User: I'd like to learn what makes an antibody Fv better against sulfite reductase from Desulfobacter sp., which may be shown here as a single domain.
Target sequence: MPEVEFGGESFTVDEDGFIDSYDNWSDNWVNHVKGVEGIEELTDEHRLVIKILQEYYEKNGIAPMVRVLCKVTGFKLKHIYELFPSGPGKGACKMAGLPKPTGCV
Starting VH and VL: VH: EVQLVESGGGLVKPGGSLKLSCAASGFTFSGYGMSWVRQTPEKRLELVAHIKRGDGSTYYPDTVKGRFTISRDNAKNTLYLQMSSLKSEDTAMYYCTRNRMFAGGMNYWGQGTTLTVSS VL: DIVMTQSHKFMSTSVGDRVSITCKASQDINWSLAWYQQRPGQSPKLLIYSASLRYTGVPDRFTGSGSGTDFTFTISSVQAEDLAVYYCQQKYGNTWTFGGGTKLEIK

This is the structural model for those sequences.
Amino acid sequence: MPEVEFGGESFTVDEDGFIDSYDNWSDNWVNHVKGVEGIEELTDEHRLVIKILQEYYEKNGIAPMVRVLCKVTGFKLKHIYELFPSGPGKGACKMAGLPKPTGCV
Amino acid sequence: EVQLVESGGGLVKPGGSLKLSCAASGFTFSGYGMSWVRQTPEKRLELVAHIKRGDGSTYYPDTVKGRFTISRDNAKNTLYLQMSSLKSEDTAMYYCTRNRMFAGGMNYWGQGTTLTVSS
Amino acid sequence: DIVMTQSHKFMSTSVGDRVSITCKASQDINWSLAWYQQRPGQSPKLLIYSASLRYTGVPDRFTGSGSGTDFTFTISSVQAEDLAVYYCQQKYGNTWTFGGGTKLEIK
């Protein structure tokens, strides 16, 4: 499996760039994905999306459906794409350290 | 309900050894990183060991490295701390803690078990 | 190791007051900062993680702010049950260190 290095930390990732284990998640991981996504500044809105994704996954063992994410954050899907150019799955879930989502998330 | 119950504390002479255990319940034990944190009589908190869920990597501060070993038995839902070459400065309340899945903090703490190292 | 400094060991306040507790890291730790509350006779309890994110069930009066090296924990309207020691903790590296604690006293 590929390795990514950022901020002196090494991360094992799958072929789509998702972290292989969520307990390796860190601020360096967030900043690595920030760079890949081309995000200039991480805002409180970015961190709210990450928080909701992580908390939902901790409770349920799966990522929330996009409709649920939008409802809980109060953000429209368009705004989530503005925050995460690759979208809620390949952008937000990846940054949050969730496993690669299956199906429509 | 998440529960963490420490055991194995006691009175030990300097140079001695002791093994602490933490029985975990109410969650999927293998899904979480676990730690031991001690609180000294001066109320200072110190991480003494951390073990990841994934590759089982362990981490120790220099103050205990080489003397303490954290381990886990996922089949028994039990976390361990083997301590050797104990010193008087190791006297503390020892807490078993569960990290958040995403390593953002220690969201559950046991009630602790006391180690006293004294002549 | 990363040294976490809480400059005030004690702070005295009254119910209803706003109080802020500071924590300084010896190096840039981004947002890798947690705040814990330890009430008398109890184990520590996580309040804030990632510098500003409230853990589940934590009242809105508890907020965290800052990044890099300078961090602040604020109680917007102190309640009697907020009598406790408050600890910051960095989680930037592999060995995580705590501040020395700030004891909040209610007069």
How does this design sit?

Reply: Everything here, structures and outcomes alike, comes from computation; nothing has been measured at the bench. Numbering runs sequentially along each chain. In the model, VH covers the target's Tyr22 to Trp25 stretch and its helix around Tyr57 and Glu58. VH Phe102 sits deepest, among Tyr22, Trp25, Tyr57 and Leu98 of the target. VH Arg53 and Lys52 hold the segment around the target's Asp23. VL reaches the target's Asp27 through Asn30, Trp31 and Ser32, and its Arg47 and Lys51 through Trp31, Ser50 and Leu53.

User: Take a mutant with two changes, methionine 101 to histidine in VH and arginine 54 to tryptophan in VL. Would the complex be more or less stable?

Reply: In the parent sequence, VH Met101 lies against the target's Tyr22, Tyr57 and Glu58, and its backbone hydrogen-bonds to Glu58. VL Arg54 only grazes the target's Lys51. The mutant is predicted to be much less stable, so the parent sequence stays. The model no longer places either new residue reliably. Histidine is more polar and less flexible than methionine, which may suit this spot poorly, but the two changes came together and can't be separated.

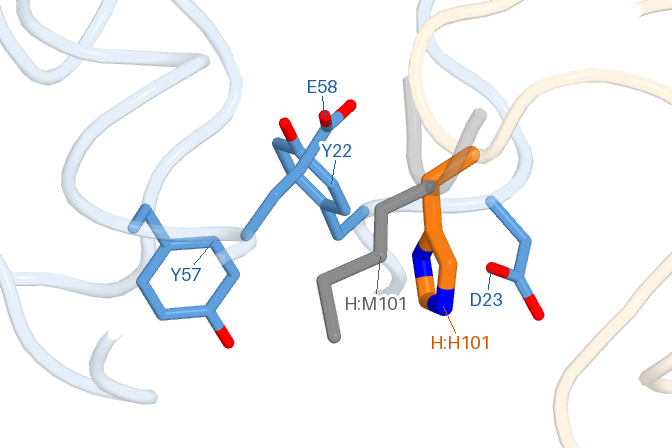
Methionine 101 to histidine in VH, with the old side chain in gray, the new one in orange and the target's Tyr22, Asp23, Tyr57 and Glu58 in blue. Dashes in these pictures mark polar contacts in a single prediction; the text goes by what most predictions agree on, which may be fewer bonds.

User: What about phenylalanine 102 to tyrosine in VH? Does that mutant retain less affinity than the parent sequence?

Reply: VH Phe102 touches the target's Tyr22, Trp25, Gln54, Tyr57, Glu58, Ala96, Gly97 and Leu98. Yes, it is predicted to retain less, and the parent sequence stands. Tyrosine keeps most of those neighbors but loses Ala96 and Leu98, both nonpolar. The likely reason is that the added hydroxyl is unwelcome in a largely greasy pocket.

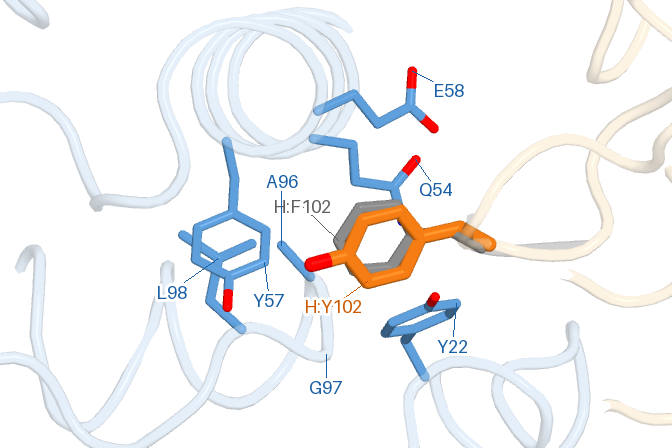
Phenylalanine 102 to tyrosine in VH, with the target's Tyr22, Gln54, Tyr57, Glu58, Ala96, Gly97 and Leu98.

User: Now tryptophan 31 to histidine in VL. Helps, hurts or neutral?

Reply: VL Trp31 rests against the target's Asp27, Leu42 and Arg47, and its backbone hydrogen-bonds to Asp27. The change is predicted to be neutral, and it isn't carried forward. Histidine keeps both contacts with Asp27 but gives up Leu42 and Arg47. Nearby, VL Ser32 loses its side-chain hydrogen bond to Asp27, and VL Tyr49 loses its bond to the target's Glu55. The contacts alone would suggest a cost, and they don't explain why none appears.

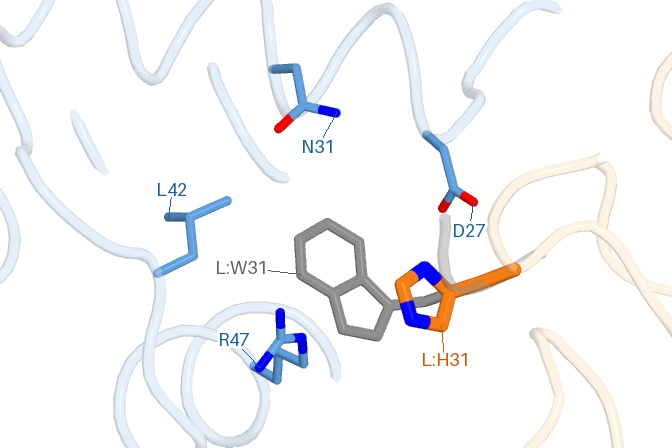
Tryptophan 31 to histidine in VL, with the target's Asp27, Asn31, Leu42 and Arg47.

User: True or false: arginine 100 to histidine in VH would outperform the parent sequence.

Reply: VH Arg100 forms a salt bridge with the target's Glu58. False: the mutant is predicted to underperform, and the parent sequence is kept. Histidine manages a hydrogen bond to Glu58, while VH Arg98 picks up a salt bridge to the same residue and VH Phe102 loses touch with it. Since a charge pair survives, its loss can't be the whole story. A stiff ring may simply suit this spot less than arginine's flexible chain.

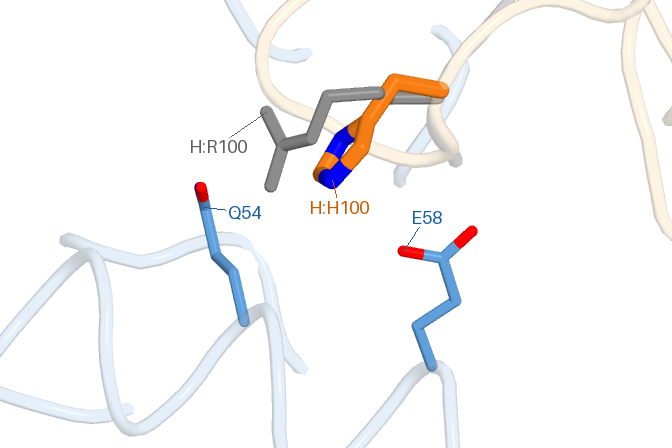
Arginine 100 to histidine in VH, with the target's Gln54 and Glu58.

User: And arginine 100 to tyrosine in VH, together with threonine 56 to alanine in VL? Would that mutant be preferred?

Reply: VH Arg100 is again the salt-bridge partner of the target's Glu58, while VL Thr56 has no lasting contact with the target. No, the parent sequence is preferred by a wide margin in the prediction, and it stays. Neither new residue gets a trustworthy placement. A bulky aromatic ring may be a poor fit beside Glu58, though the paired change in VL leaves some doubt.

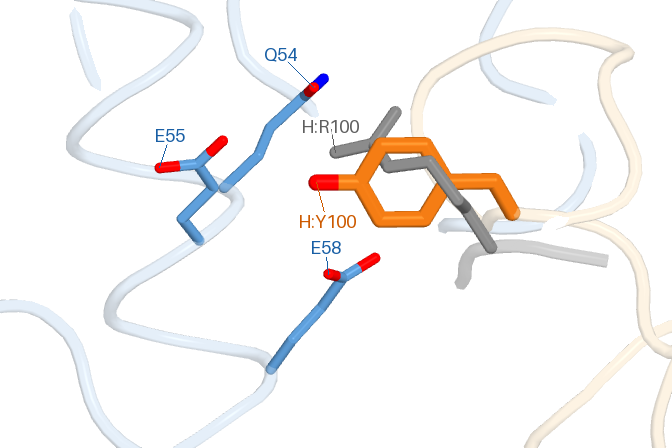
Arginine 100 to tyrosine in VH, laid onto the earlier design's pose, with the target's Gln54, Glu55 and Glu58.

User: Back to VH position 101, this time methionine to tyrosine on its own. What happens to binding?

Reply: VH Met101 still sits against the target's Tyr22, Tyr57 and Glu58, with its backbone bonded to Glu58. Predicted binding goes down sharply, so methionine remains. The model can't settle on a pose for the tyrosine. With no second change to share the blame, this points at position 101 itself: a rigid, bulky ring probably can't take the place of methionine's slim, flexible chain.

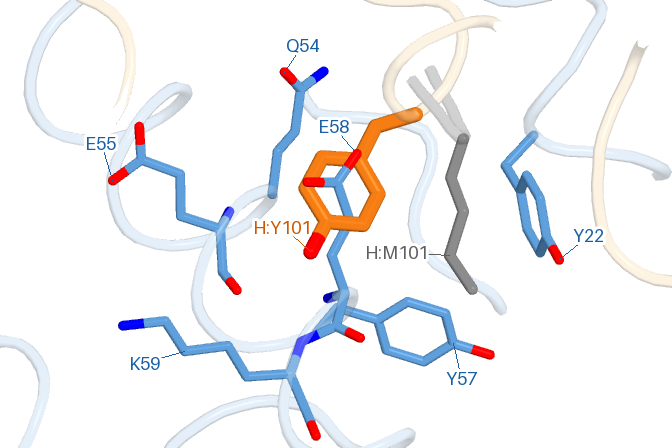
Methionine 101 to tyrosine in VH, laid onto the earlier design's pose, with the target's Tyr22, Gln54, Glu55, Tyr57, Glu58 and Lys59.

User: Next, leucine 53 to phenylalanine in VL. More or less stable?

Reply: VL Leu53 leans on the target's Lys51 alone. The mutant is predicted to be more stable, and it becomes the new parent sequence. Phenylalanine covers both Arg47 and Lys51 of the target. Its larger aromatic face probably sits well beside these long, positively charged side chains.

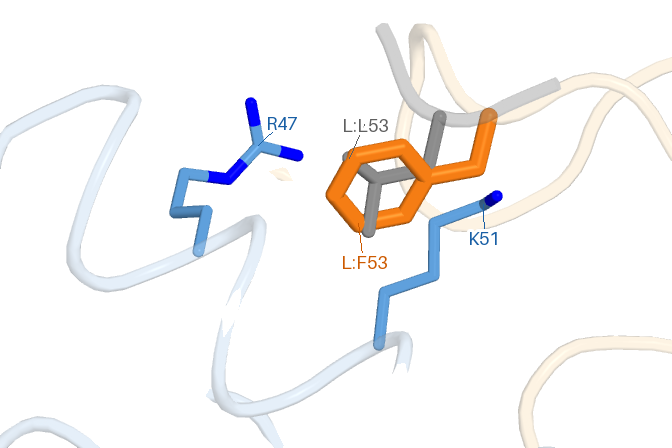
Leucine 53 to phenylalanine in VL, with the target's Arg47 and Lys51.

User: With Phe53 in place, try tyrosine 49 to valine and serine 52 to tyrosine, both in VL. Does this mutant retain less affinity?

Reply: VL Tyr49 hydrogen-bonds to the target's Glu55, and VL Ser52 to its Arg47. Yes, it is predicted to retain less, so neither change is kept. Valine has no lasting contact with the target, whereas Tyr52 keeps the bond to Arg47 and also lies against it. VL Trp31 and Phe53 gain contacts with the target's Val30 and Leu48, but the backbone bond from VL Ser50 to Arg47 disappears. Valine can't replace tyrosine's hydrogen bond, which may contribute, but the pair can't be untangled.

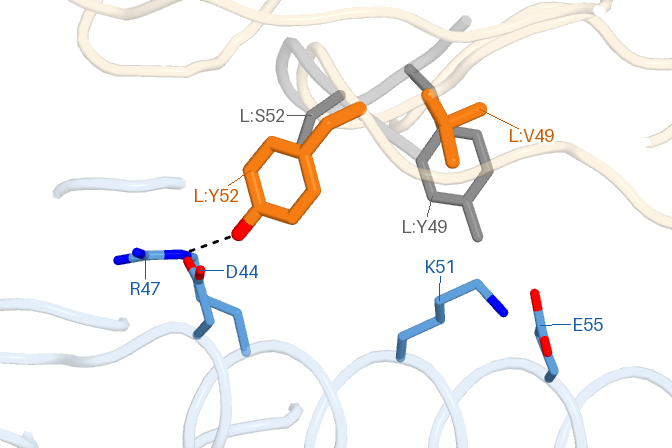
Serine 52 to tyrosine and tyrosine 49 to valine in VL, with the target's Asp44, Arg47, Lys51 and Glu55.

User: Two changes in VH now: glycine 54 to serine and arginine 100 to glutamine. Helps, hurts or neutral?

Reply: VH Gly54 lies only at the fringe of the target's Ser21 and Asp23, and VH Arg100 holds its salt bridge to Glu58. The pair is predicted to help, and both changes join the parent sequence. Ser54 hydrogen-bonds to the target's Asp23 through backbone and side chain. Gln100 has little contact with Glu58, but VH Arg98 now makes the salt bridge there. Serine's polar group beside an acidic residue is a plausible gain, though the credit can't be divided.

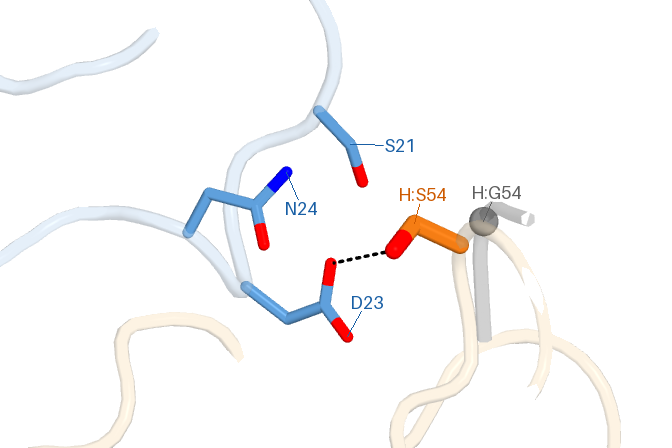
Glycine 54 to serine in VH, with the target's Ser21, Asp23 and Asn24.

User: True or false: arginine 98 to histidine in VH plus serine 50 to glycine in VL would outperform this parent sequence.

Reply: VH Arg98 now carries the salt bridge to the target's Glu58, and the backbone of VL Ser50 hydrogen-bonds to Arg47. False: the mutant is predicted to underperform badly, and the parent sequence is unchanged. Neither new residue is placed with confidence. Histidine is a weaker positive partner for Glu58, and glycine loosens the backbone, so either could contribute.

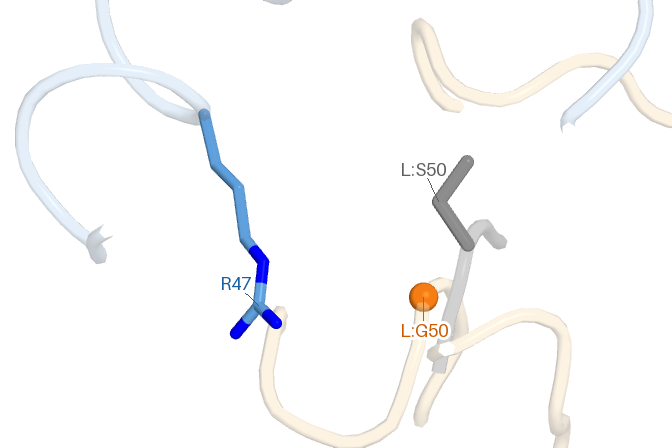
Serine 50 to glycine in VL, with the target's Arg47.

User: Would serine 32 to asparagine in VL be preferred over the parent sequence?

Reply: VL Ser32 hydrogen-bonds to the target's Asp27. No, neither is preferred; the two are predicted to bind about equally, and serine stays. Asparagine makes the same kind of bond, and VL Asn30 adds one of its own to Asp27. Swapping one small polar side chain for another probably changes little here.

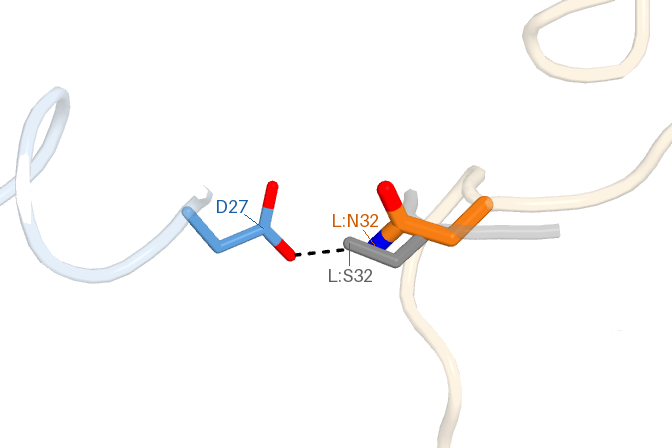
Serine 32 to asparagine in VL, with the target's Asp27.

User: What happens to binding with serine 54 to asparagine in VH?

Reply: VH Ser54 hydrogen-bonds to the target's Asp23 through both backbone and side chain. Predicted binding stays about where it is, and serine is retained. Asparagine drops those bonds and rests against the target's Ser21 instead. The new contact may make up for the lost ones, which would mean the bonds to Asp23 are not indispensable.

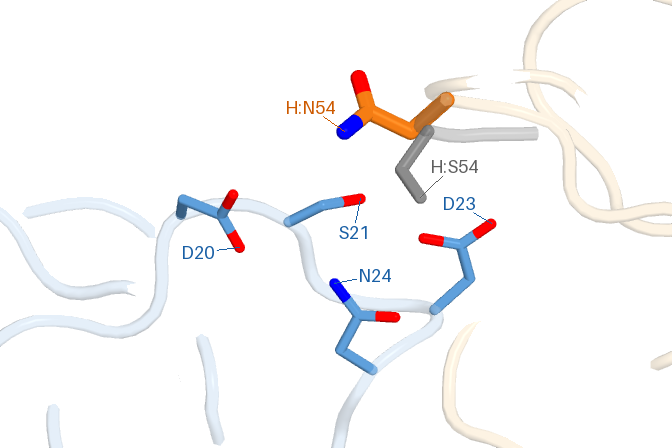
Serine 54 to asparagine in VH, with the target's Asp20, Ser21, Asp23 and Asn24.

User: And alanine 103 to threonine in VH? More or less stable?

Reply: VH Ala103 just brushes the target's Trp25. The mutant is predicted to be more stable, and Thr103 enters the parent sequence. Its own contacts remain light, reaching Trp25 and Gln54. Around it, VH Phe102 regains the target's Ala96 and VL Tyr92 meets Asp27, while VH Arg98 loses its salt bridge to Glu58. Threonine's slightly larger side chain may fill space better, but the contacts explain the gain only in part.

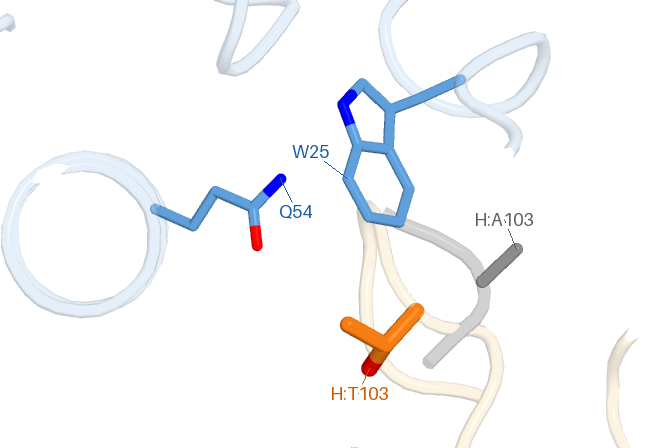
Alanine 103 to threonine in VH, with the target's Trp25 and Gln54.

User: Now isoleucine 29 to arginine and tryptophan 31 to tyrosine, both in VL. Does this mutant retain less affinity?

Reply: VL Ile29 is at the edge of the target's Asp27, and VL Trp31 lies against Arg47. No, it is predicted to retain about the same, so neither change is adopted. Arg29 comes no closer to Asp27 in any lasting way, and Tyr31 still covers Arg47. The salt bridge from VH Arg98 to the target's Glu58 returns, without visible benefit. One aromatic ring probably stands in for another at position 31.

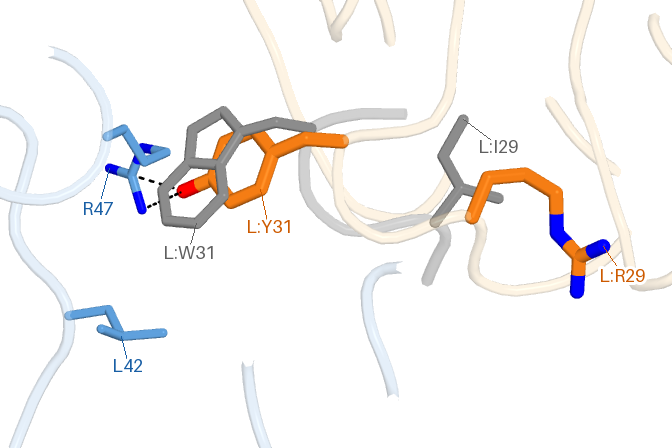
Tryptophan 31 to tyrosine and isoleucine 29 to arginine in VL, with the target's Leu42 and Arg47.

User: Try glycine 31 to isoleucine in VH with glycine 93 to leucine in VL. Helps, hurts or neutral?

Reply: The backbone of VH Gly31 hydrogen-bonds to the target's Tyr22, while VL Gly93 has no lasting contact. The pair is predicted to help, and both changes are carried forward. Ile31 keeps the same backbone bond, and Leu93 now reaches the target's Glu9. The backbones of VL Trp31 and Ser32 also bond to Asp27, although VH Phe102 loses Ala96 and VL Tyr92 loses Asp27. Leucine's added contact surface may matter, but neither change was tested alone.

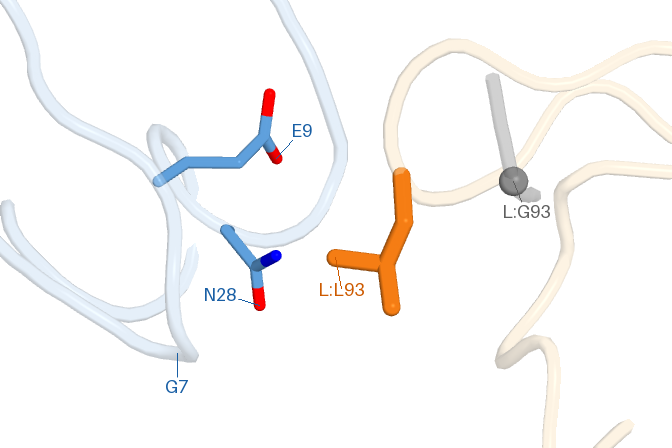
Glycine 93 to leucine in VL, with the target's Gly7, Glu9 and Asn28.

User: So which design is best overall, and what does this target want from a binder?

Reply: The best is this last parent sequence, predicted to be far better than the starting design. It carries Ile31, Ser54, Gln100 and Thr103 in VH, and Phe53 and Leu93 in VL.
Final VH and VL: VH: EVQLVESGGGLVKPGGSLKLSCAASGFTFSIYGMSWVRQTPEKRLELVAHIKRSDGSTYYPDTVKGRFTISRDNAKNTLYLQMSSLKSEDTAMYYCTRNQMFTGGMNYWGQGTTLTVSS VL: DIVMTQSHKFMSTSVGDRVSITCKASQDINWSLAWYQQRPGQSPKLLIYSASFRYTGVPDRFTGSGSGTDFTFTISSVQAEDLAVYYCQQKYLNTWTFGGGTKLEIK

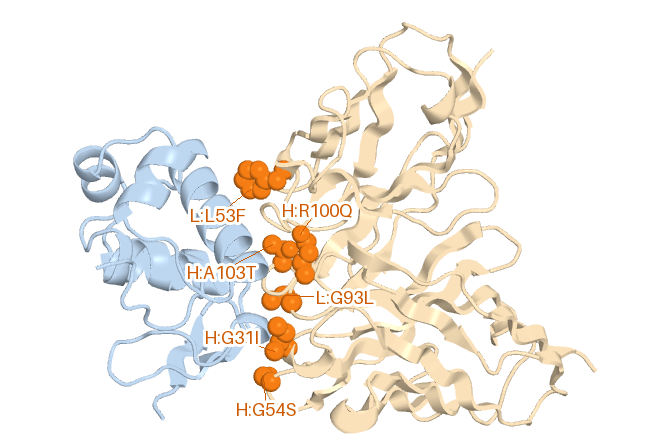
The whole final complex, with the target in pale blue, the binder in pale orange and the side chains that differ from the start as orange spheres.

Reply: The predictions favor a greasy center with polar and charged contacts around it. VH 102 wants phenylalanine, since even one added hydroxyl costs predicted binding. VH 101 wants a slim, flexible, nonpolar chain such as methionine; avoid tyrosine, and probably histidine. Beside the target's Glu58, VH 100 accepts glutamine in the company of Ser54, while both ring-bearing replacements do worse. VH Arg98 can pair with Glu58, but better designs appear with and without that bridge, so its value is uncertain.

VL 53 favors a broad aromatic ring over the target's Arg47 and Lys51. Near Asp27, VL 32 takes a small polar residue, and VL 31 tolerates tryptophan, histidine or tyrosine. VH 54 accepts serine or asparagine equally. Threonine at VH 103 is favored over alanine. Isoleucine at VH 31 and leucine at VL 93 are favored only as a pair. Be wary of removing VL Tyr49 or loosening VL Ser50, though those warnings rest on combined changes.